Designing a minibinder against a mycobacterial peptidase C51 domain-containing protein

The target, a peptidase C51 domain-containing protein from Mycobacterium: MKRSAVLAAAAVTSALSLGASMAPAPASGDPASSISRTTDHNPFSGDFEGYCTWGAQEQIHTHTGYYIRALTGNAENWASQAQAAGWTVVNEAQPHSIAVFSSTLVGGVGHVAWVDAVNGNTITITEMNTGYGATVSNGYRTTGFHEFDTRTVAQVPGMSYILIP

The starting minibinder: QKELTKEDHKRINKLAKEVAKKDKTTLVNIMPQKDGTALLAFEDKDGKITFYLYKDGELYPEEQ

Predicted starting complex, target first:
């Protein structure tokens, strides 16, 4: 059982398919159809309020007026869910996007956050119930359950970004 | 992979409120795990963190 080699694979695919907004969507002019969006209800409301996934959907809505219907599962799965539903996922940070942290990076079931800004290799994110959790190395500090907070972190391998138009 | 269900999250929220009231603490994090458990972090007025494990419908104090 080896320590996770941080790394690196993302660079291989960054050129072609990731930045392209493919238009395979059959019925709309958007990368994701209007069926993928809702304005009525955060998909995580009720039983999942206060989790990072609920908070990330609230951030999407605050900045766009919509929630993304396809984003319903554990945080680590959001990039694949988004891509399968026709949303653009890239490996280089963009503002106005959802940063997805793998569970290999942050433990648990991963983490998601809104990217407010990108500054070189750092990003400023707004998030809830951080995926780092309470560990010895962070002094058991967490971002509050059901409470937004903002932090600046380095972009590292194991992160991907869902573009939010 | 065994995932927490909607019923688990509803139960967690109920139990967390009971613990927070009893201990006079605030729930500050819920950390779901892939094995169907979750760690809950509670903070008292002095900033001291205590943990509970959620497993199979119940909360258990964790050793610090």

Every structure and binding effect described here was computed, and none was measured.

1. We begin with K6L+N13P, in the binder's first helix. K6 lay against the target's F48, while N13 only grazed target D47 and F145. The predicted consequence was greatly weakened binding. The variant had no reliable binding pose, and the starting design remained the parent. Proline lacks the backbone NH that a helix needs, which makes N13P the natural suspect, although the two replacements were not separated.

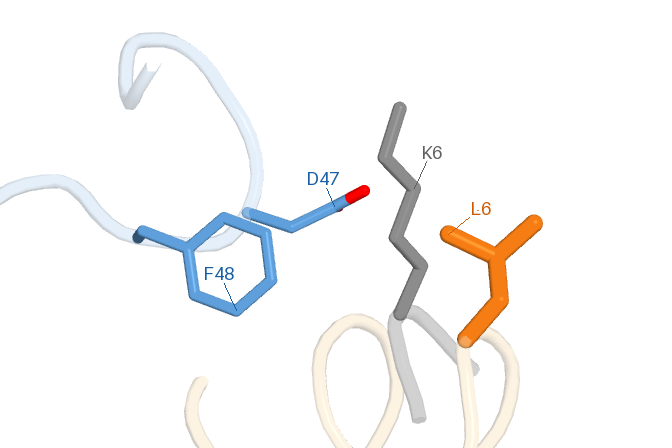
K6L laid onto the parent's pose near target D47 and F48, with the old side chain gray, the new one orange and target residues blue. Dashes in these pictures mark polar contacts in a single prediction; the discussion ignores those that don't recur across predictions.

2. Next came E3A+P32F+F51I. Loop residue E3 brushed target N74, P32 in the first strand rested on target Y51 and V109, and F51 in the third strand met target A134 and Y140. Introducing these replacements gave a steep decline in predicted binding, with no dependable pose. Phenylalanine may have been too bulky for the proline's place, but any of the three could have contributed.

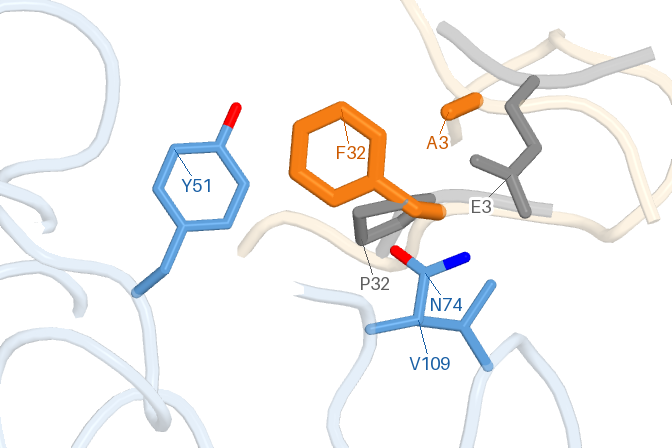
P32F and E3A laid onto the parent's pose, with target Y51, N74 and V109.

3. In N13D+Q33Y+F51Y, the binder's N13 had been at the fringe of target D47 and F145, Q33 at the fringe of G108 and V109, and F51 against A134 and Y140. For this variant, the predicted affinity held roughly steady, and the parent stayed. D13 made no lasting contact, Y33 lay on target G108, and the binder's new Y51 met target Y132. Binder P32 gained a backbone hydrogen bond to target V109, while hydrogen bonds to target T142 and S103 disappeared. Gains and losses may have cancelled.

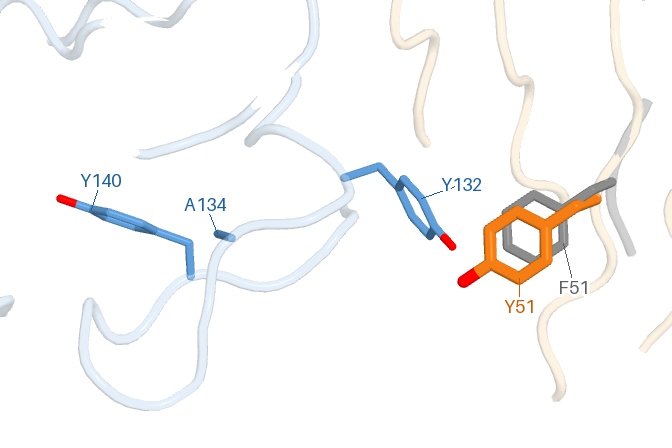
F51Y with target Y132, A134 and Y140.

4. P32Y+K34L changed the proline that sat on target Y51 and V109, along with a loop lysine that formed a salt bridge with target E76 and a hydrogen bond with S103. Against the parent, the variant was predicted to be much weaker. It found no convincing pose. Leucine can make neither of the lysine's polar interactions, and tyrosine again put a large ring at position 32, so either could have been responsible.

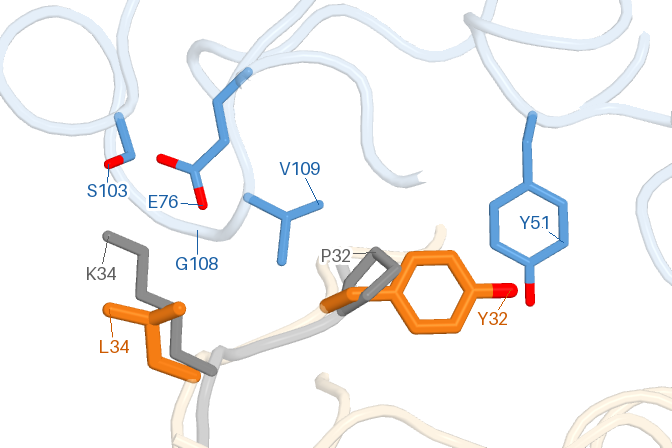
P32Y and K34L laid onto the parent's pose, with target Y51, E76, S103, G108 and V109.

5. K34N+F51I replaced the same lysine, partner to target E76 and S103, and the phenylalanine that touched target A134 and Y140. The computed consequence was weakened binding, again without a trustworthy pose. Asparagine is polar but short and uncharged, so it could not have kept the salt bridge. This variant alone could not distinguish that loss from the loss of the ring.

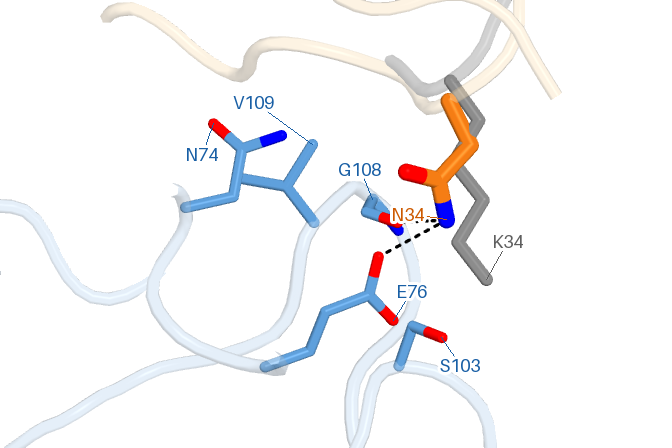
K34N with target N74, E76, S103, G108 and V109.

6. In E3H+L27W+Q33M, the main contact at stake was the binder's L27, in the first strand, against target F145. E3 merely skimmed target N74, and Q33 skimmed G108 and V109. Introducing the set brought no real shift in predicted binding, and it was not kept. W27 still lay on F145, M33 stayed peripheral, and H3 had no regular partner. The binder moved, giving up contacts with target F48 and T142. A large aromatic side chain apparently could fit beside F145, at least with that adjustment.

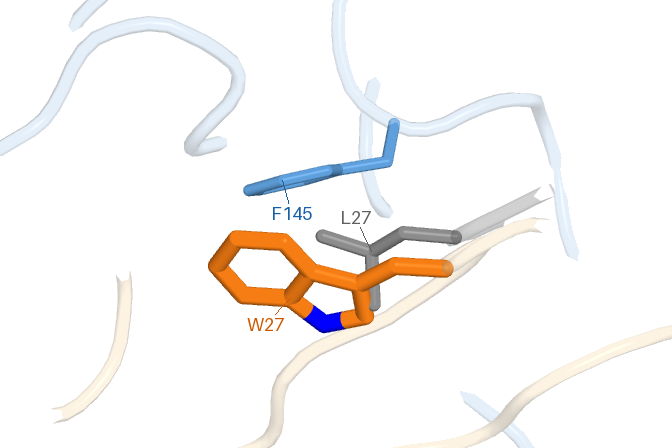
L27W with target F145.

7. V28A+F51I paired a replacement in the first strand with one in the third. The binder's V28 had used its backbone to hydrogen-bond with target T142 and with the backbone of F145, and F51 had rested on target A134 and Y140. For this variant, the predicted affinity improved, and it became the parent. A28 kept the bond to F145 and touched target R141, binder M31 gained contact with target G108, and I51 had no persistent contact. The smaller side chains may have let the strand settle better, though neither earned the credit alone. Since F51I was acceptable here, suspicion in variants 2 and 5 shifted to the replacements that accompanied it.

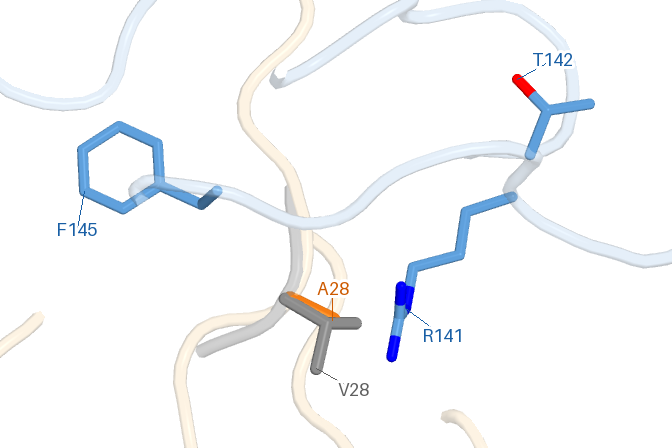
V28A with target R141, T142 and F145.

8. H9Y+K10Y+K34Q came next. In the binder's helix, H9 lay against target F48 and Y51 and hydrogen-bonded to Y51, while K10 touched D47. K34 still held target E76 and S103. Relative to the parent, predicted binding was far weaker, and no pose could be assigned with confidence. Two tyrosines may have crowded the helix face, and glutamine removed the charge opposite E76.

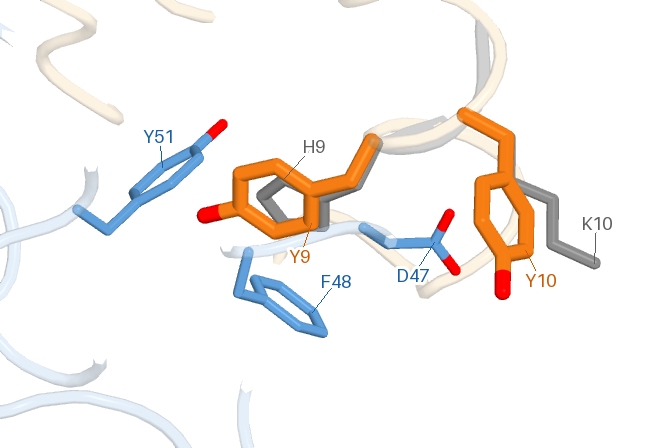
H9Y and K10Y laid onto the parent's pose, with target D47, F48 and Y51.

9. H9W+K10Y+M31H revisited the binder's H9, on target F48 and Y51, and K10, on D47. It also changed M31, which lay along target G108 and G131. The modelled consequence was severely weakened binding, with no credible pose. K34 was intact this time, so enlarging the helix residues was a plausible cause, although the histidine at 31 could also have done harm.

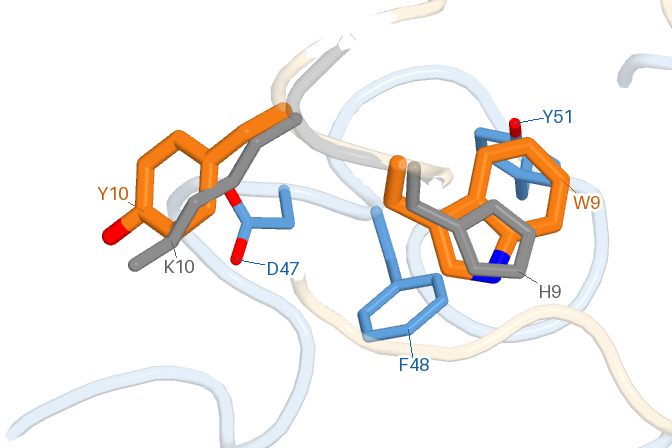
H9W and K10Y laid onto the parent's pose, with target D47, F48 and Y51.

10. H9N+N29H+E62L altered two of the binder's hydrogen-bonding residues, H9 to target Y51 and N29 to target N129. E62, in a loop, had no regular contact. Introducing these replacements produced a large decline in expected binding, and the pose was uncertain. Asparagine at 9 would offer less surface to the target's aromatic rings, and histidine at 29 might not reproduce the amide's bonding geometry. Their effects could not be told apart.

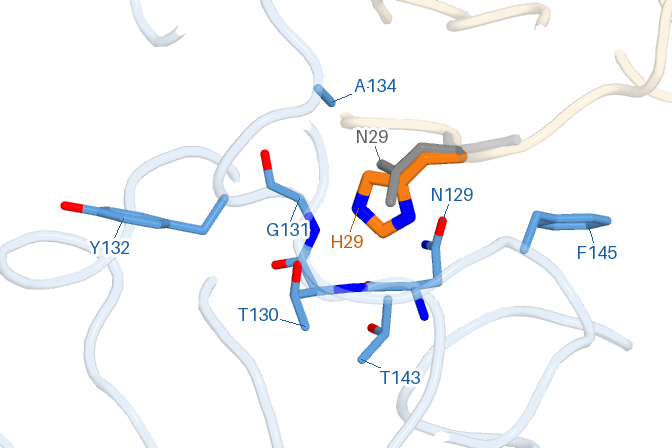
N29H laid onto the parent's pose, with target N129, T130, G131 and neighboring residues.

11. K10H was a single replacement of the helix lysine that leaned on target D47. For this variant, the predicted affinity improved, and it became the parent. H10 kept that contact and added a hydrogen bond to D47, while binder N13 lost its bond to the D47 backbone. A compact, less flexible imidazole probably presented a donor to the aspartate more consistently than the long lysine had.

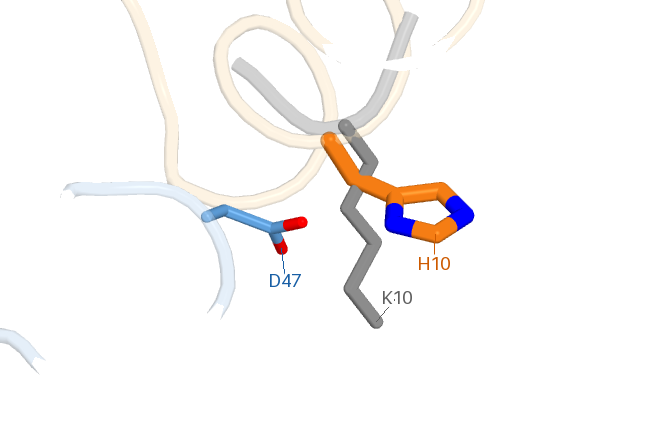
K10H with target D47.

12. H9I changed only the neighboring histidine, which sat against target F48 and Y51 and hydrogen-bonded to the latter. Compared with the parent, it was predicted to be weaker. I9 touched target D47 and F48 but lost Y51 altogether, and the return of binder N13's bond to the D47 backbone did not make up the difference. Hydrophobic contact alone seemed insufficient. Histidine offered both a flat ring and a well-placed polar group, a combination the earlier replacements at 9 may also have failed to match.

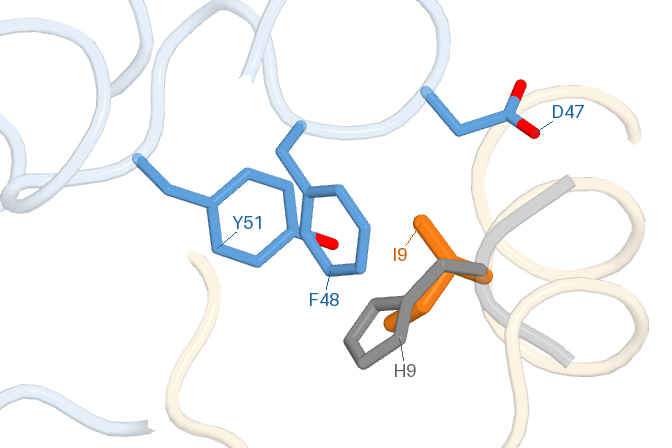
H9I with target D47, F48 and Y51.

13. M31L exchanged a methionine in the binder's first strand, by then resting on target G131 and Y132. The predicted consequence was much weaker binding. L31 touched target Y140 instead, binder N29 and A41 also picked up Y140, and binder I49 met target G139. These new contacts evidently did not compensate. Leucine is hydrophobic like methionine, but its branched shape may have fitted poorly where a slender, flexible chain had lain.

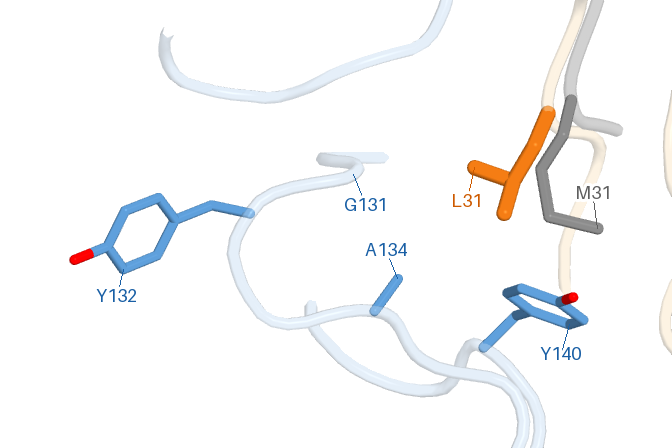
M31L with target G131, Y132, A134 and Y140.

14. E3L replaced a loop glutamate near the binder's N terminus that had no stable contact with the target. Introducing it gave a sharp decline in predicted binding and left no reliable pose. The contacts did not explain this, and loss of the charge was not an obvious answer either, since variant 6 had tolerated histidine here.

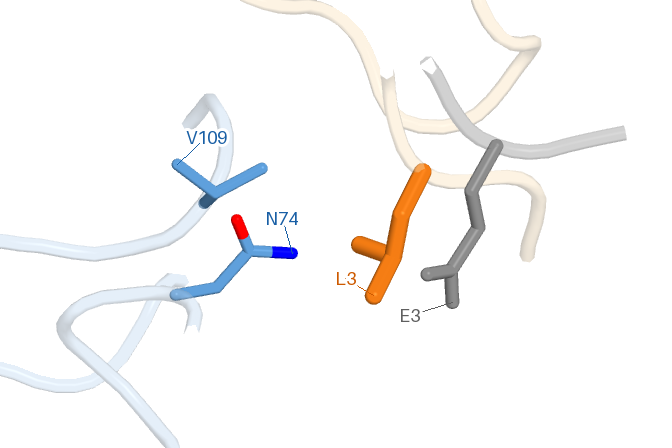
E3L laid onto the parent's pose, with target N74 and V109.

15. E3P+P32L+K34Y changed that same glutamate, the proline on target Y51 and V109, and the lysine bonded to target E76 and S103. For this variant, the computed affinity fell steeply, and no convincing pose emerged. It gave up both the proline's compact, rigid shape and the salt bridge, and the replacement at 3 was a further possible cause.

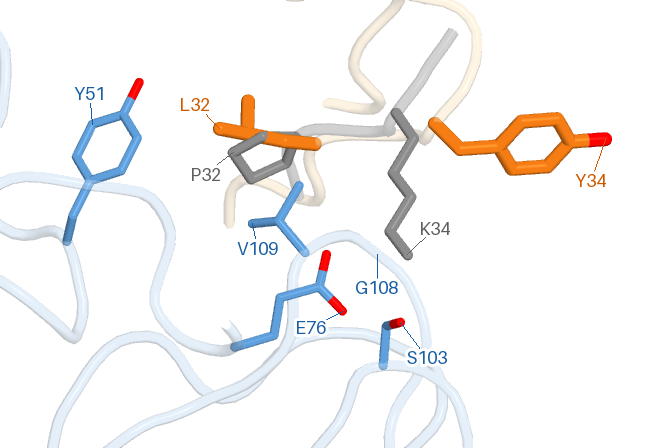
K34Y and P32L laid onto the parent's pose, with target Y51, E76, S103, G108 and V109.

16. In K21E+L27F+M31R, the binder's helix residue K21 had no steady partner, L27 lay on target F145, and M31 lay on target G131 and Y132. Against the parent, the variant was predicted to be stronger, and all three replacements were carried forward. E21 stayed clear of the target, F27 kept the contact with F145, and R31 lay against target G107. Phenylalanine may have offered favorable ring-to-ring contact, and arginine, unbranched like methionine, could stretch along the glycine-rich surface. The gain belonged to the set as a whole.

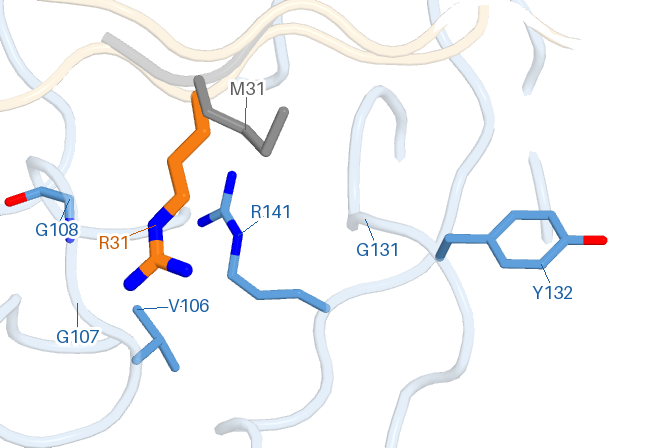
M31R with target V106, G107, G108, G131, Y132 and R141.

17. R31Y replaced only that arginine, which touched target G107. The predicted consequence was greatly weakened binding. Y31 lay on target G131 and the binder shifted, with its H9 gaining contact with target D47 and its P32 with target Y51. Taken with M31L, this suggested that position 31 needed a long, flexible side chain and accommodated branches or rings poorly.

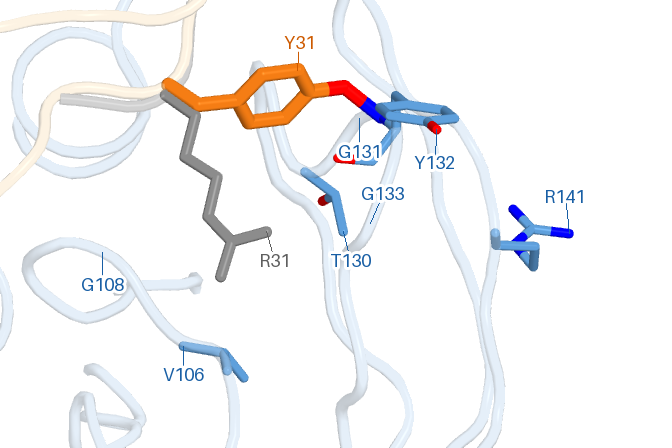
R31Y with target V106, G108, G131, Y132 and neighboring residues.

18. N13S+K34S shortened the binder's N13, in marginal contact with target D47, and K34, bonded to target E76 and S103. Introducing the pair led to a decline in predicted binding. S13 settled against D47, but S34 only brushed target G108 and V109, and both of the lysine's bonds were gone. Their loss was the likelier cause, in keeping with the other variants that removed K34, although that replacement was never made alone.

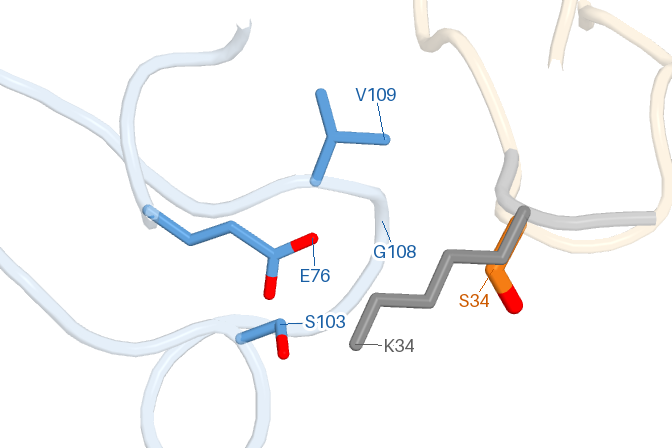
K34S with target E76, S103, G108 and V109.

19. F27W+E43P enlarged the binder's ring on target F145 and replaced a glutamate in the second strand that had no lasting target contact. For this variant, the predicted affinity dropped sharply, with no dependable pose. Tryptophan at 27 had been tolerated in variant 6, though in a different parent. That pointed toward the proline, which could have disrupted the hydrogen bonding of the binder's own sheet.

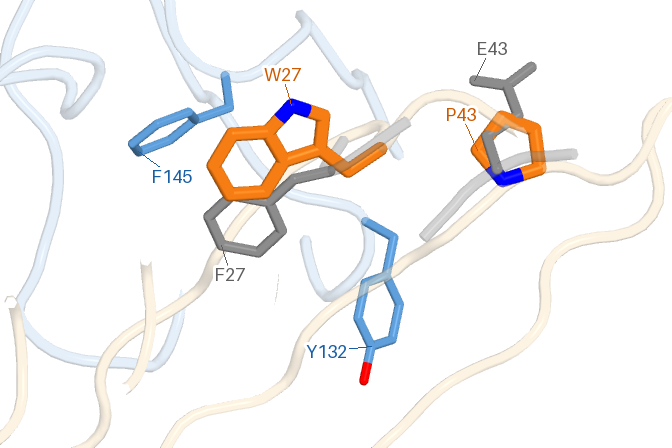
F27W and E43P with target Y132 and F145.

The best design overall was variant 16, carrying K10H+K21E+L27F+V28A+M31R+F51I. It was predicted to bind far better than the starting design, and its interface was modelled with confidence.

Its sequence: QKELTKEDHHRINKLAKEVAEKDKTTFANIRPQKDGTALLAFEDKDGKITIYLYKDGELYPEEQ

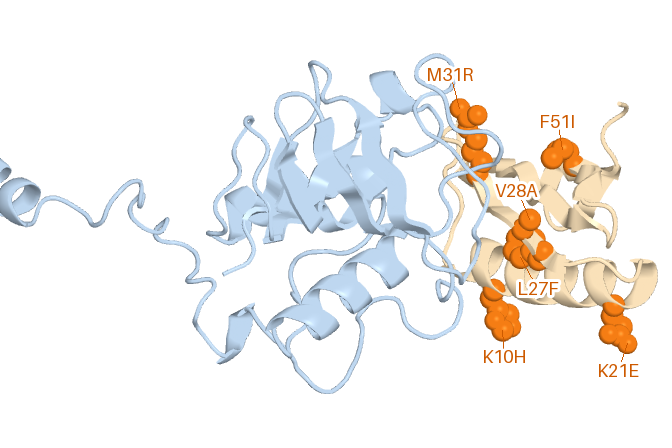
The whole final complex, with the target pale blue, the binder pale orange and side chains that differ from the start shown as orange spheres.

So what did this target want? The predictions favored an interface carried by the binder's first helix, its first strand and the loop that follows. On the helix, they favored histidine at 9, to lie against target F48 and Y51 and hydrogen-bond to Y51, and histidine at 10, to hydrogen-bond to D47.

Along the strand, they favored a hydrophobic residue at 27, phenylalanine in the best design, against target F145. Alanine at 28 bonded through its backbone to F145, N29 hydrogen-bonded to target N129, and I30, which was never varied, lay on target Y51 and F145 with its backbone bonded to N129. Position 31 did best with a long, unbranched side chain, arginine or methionine, beside the target's glycines. Proline was favored at 32 against target V109, and lysine at 34 to reach E76 and S103, though the evidence for both came from combined replacements.

The clearest things to avoid, each predicted to weaken binding on its own, were isoleucine at 9, leucine or tyrosine at 31 and, for no evident reason, leucine at 3. The predictions also disfavored variants with large rings at 9 and 10, bulkier residues at 32, no positive charge at 34, or a new proline within a helix or strand.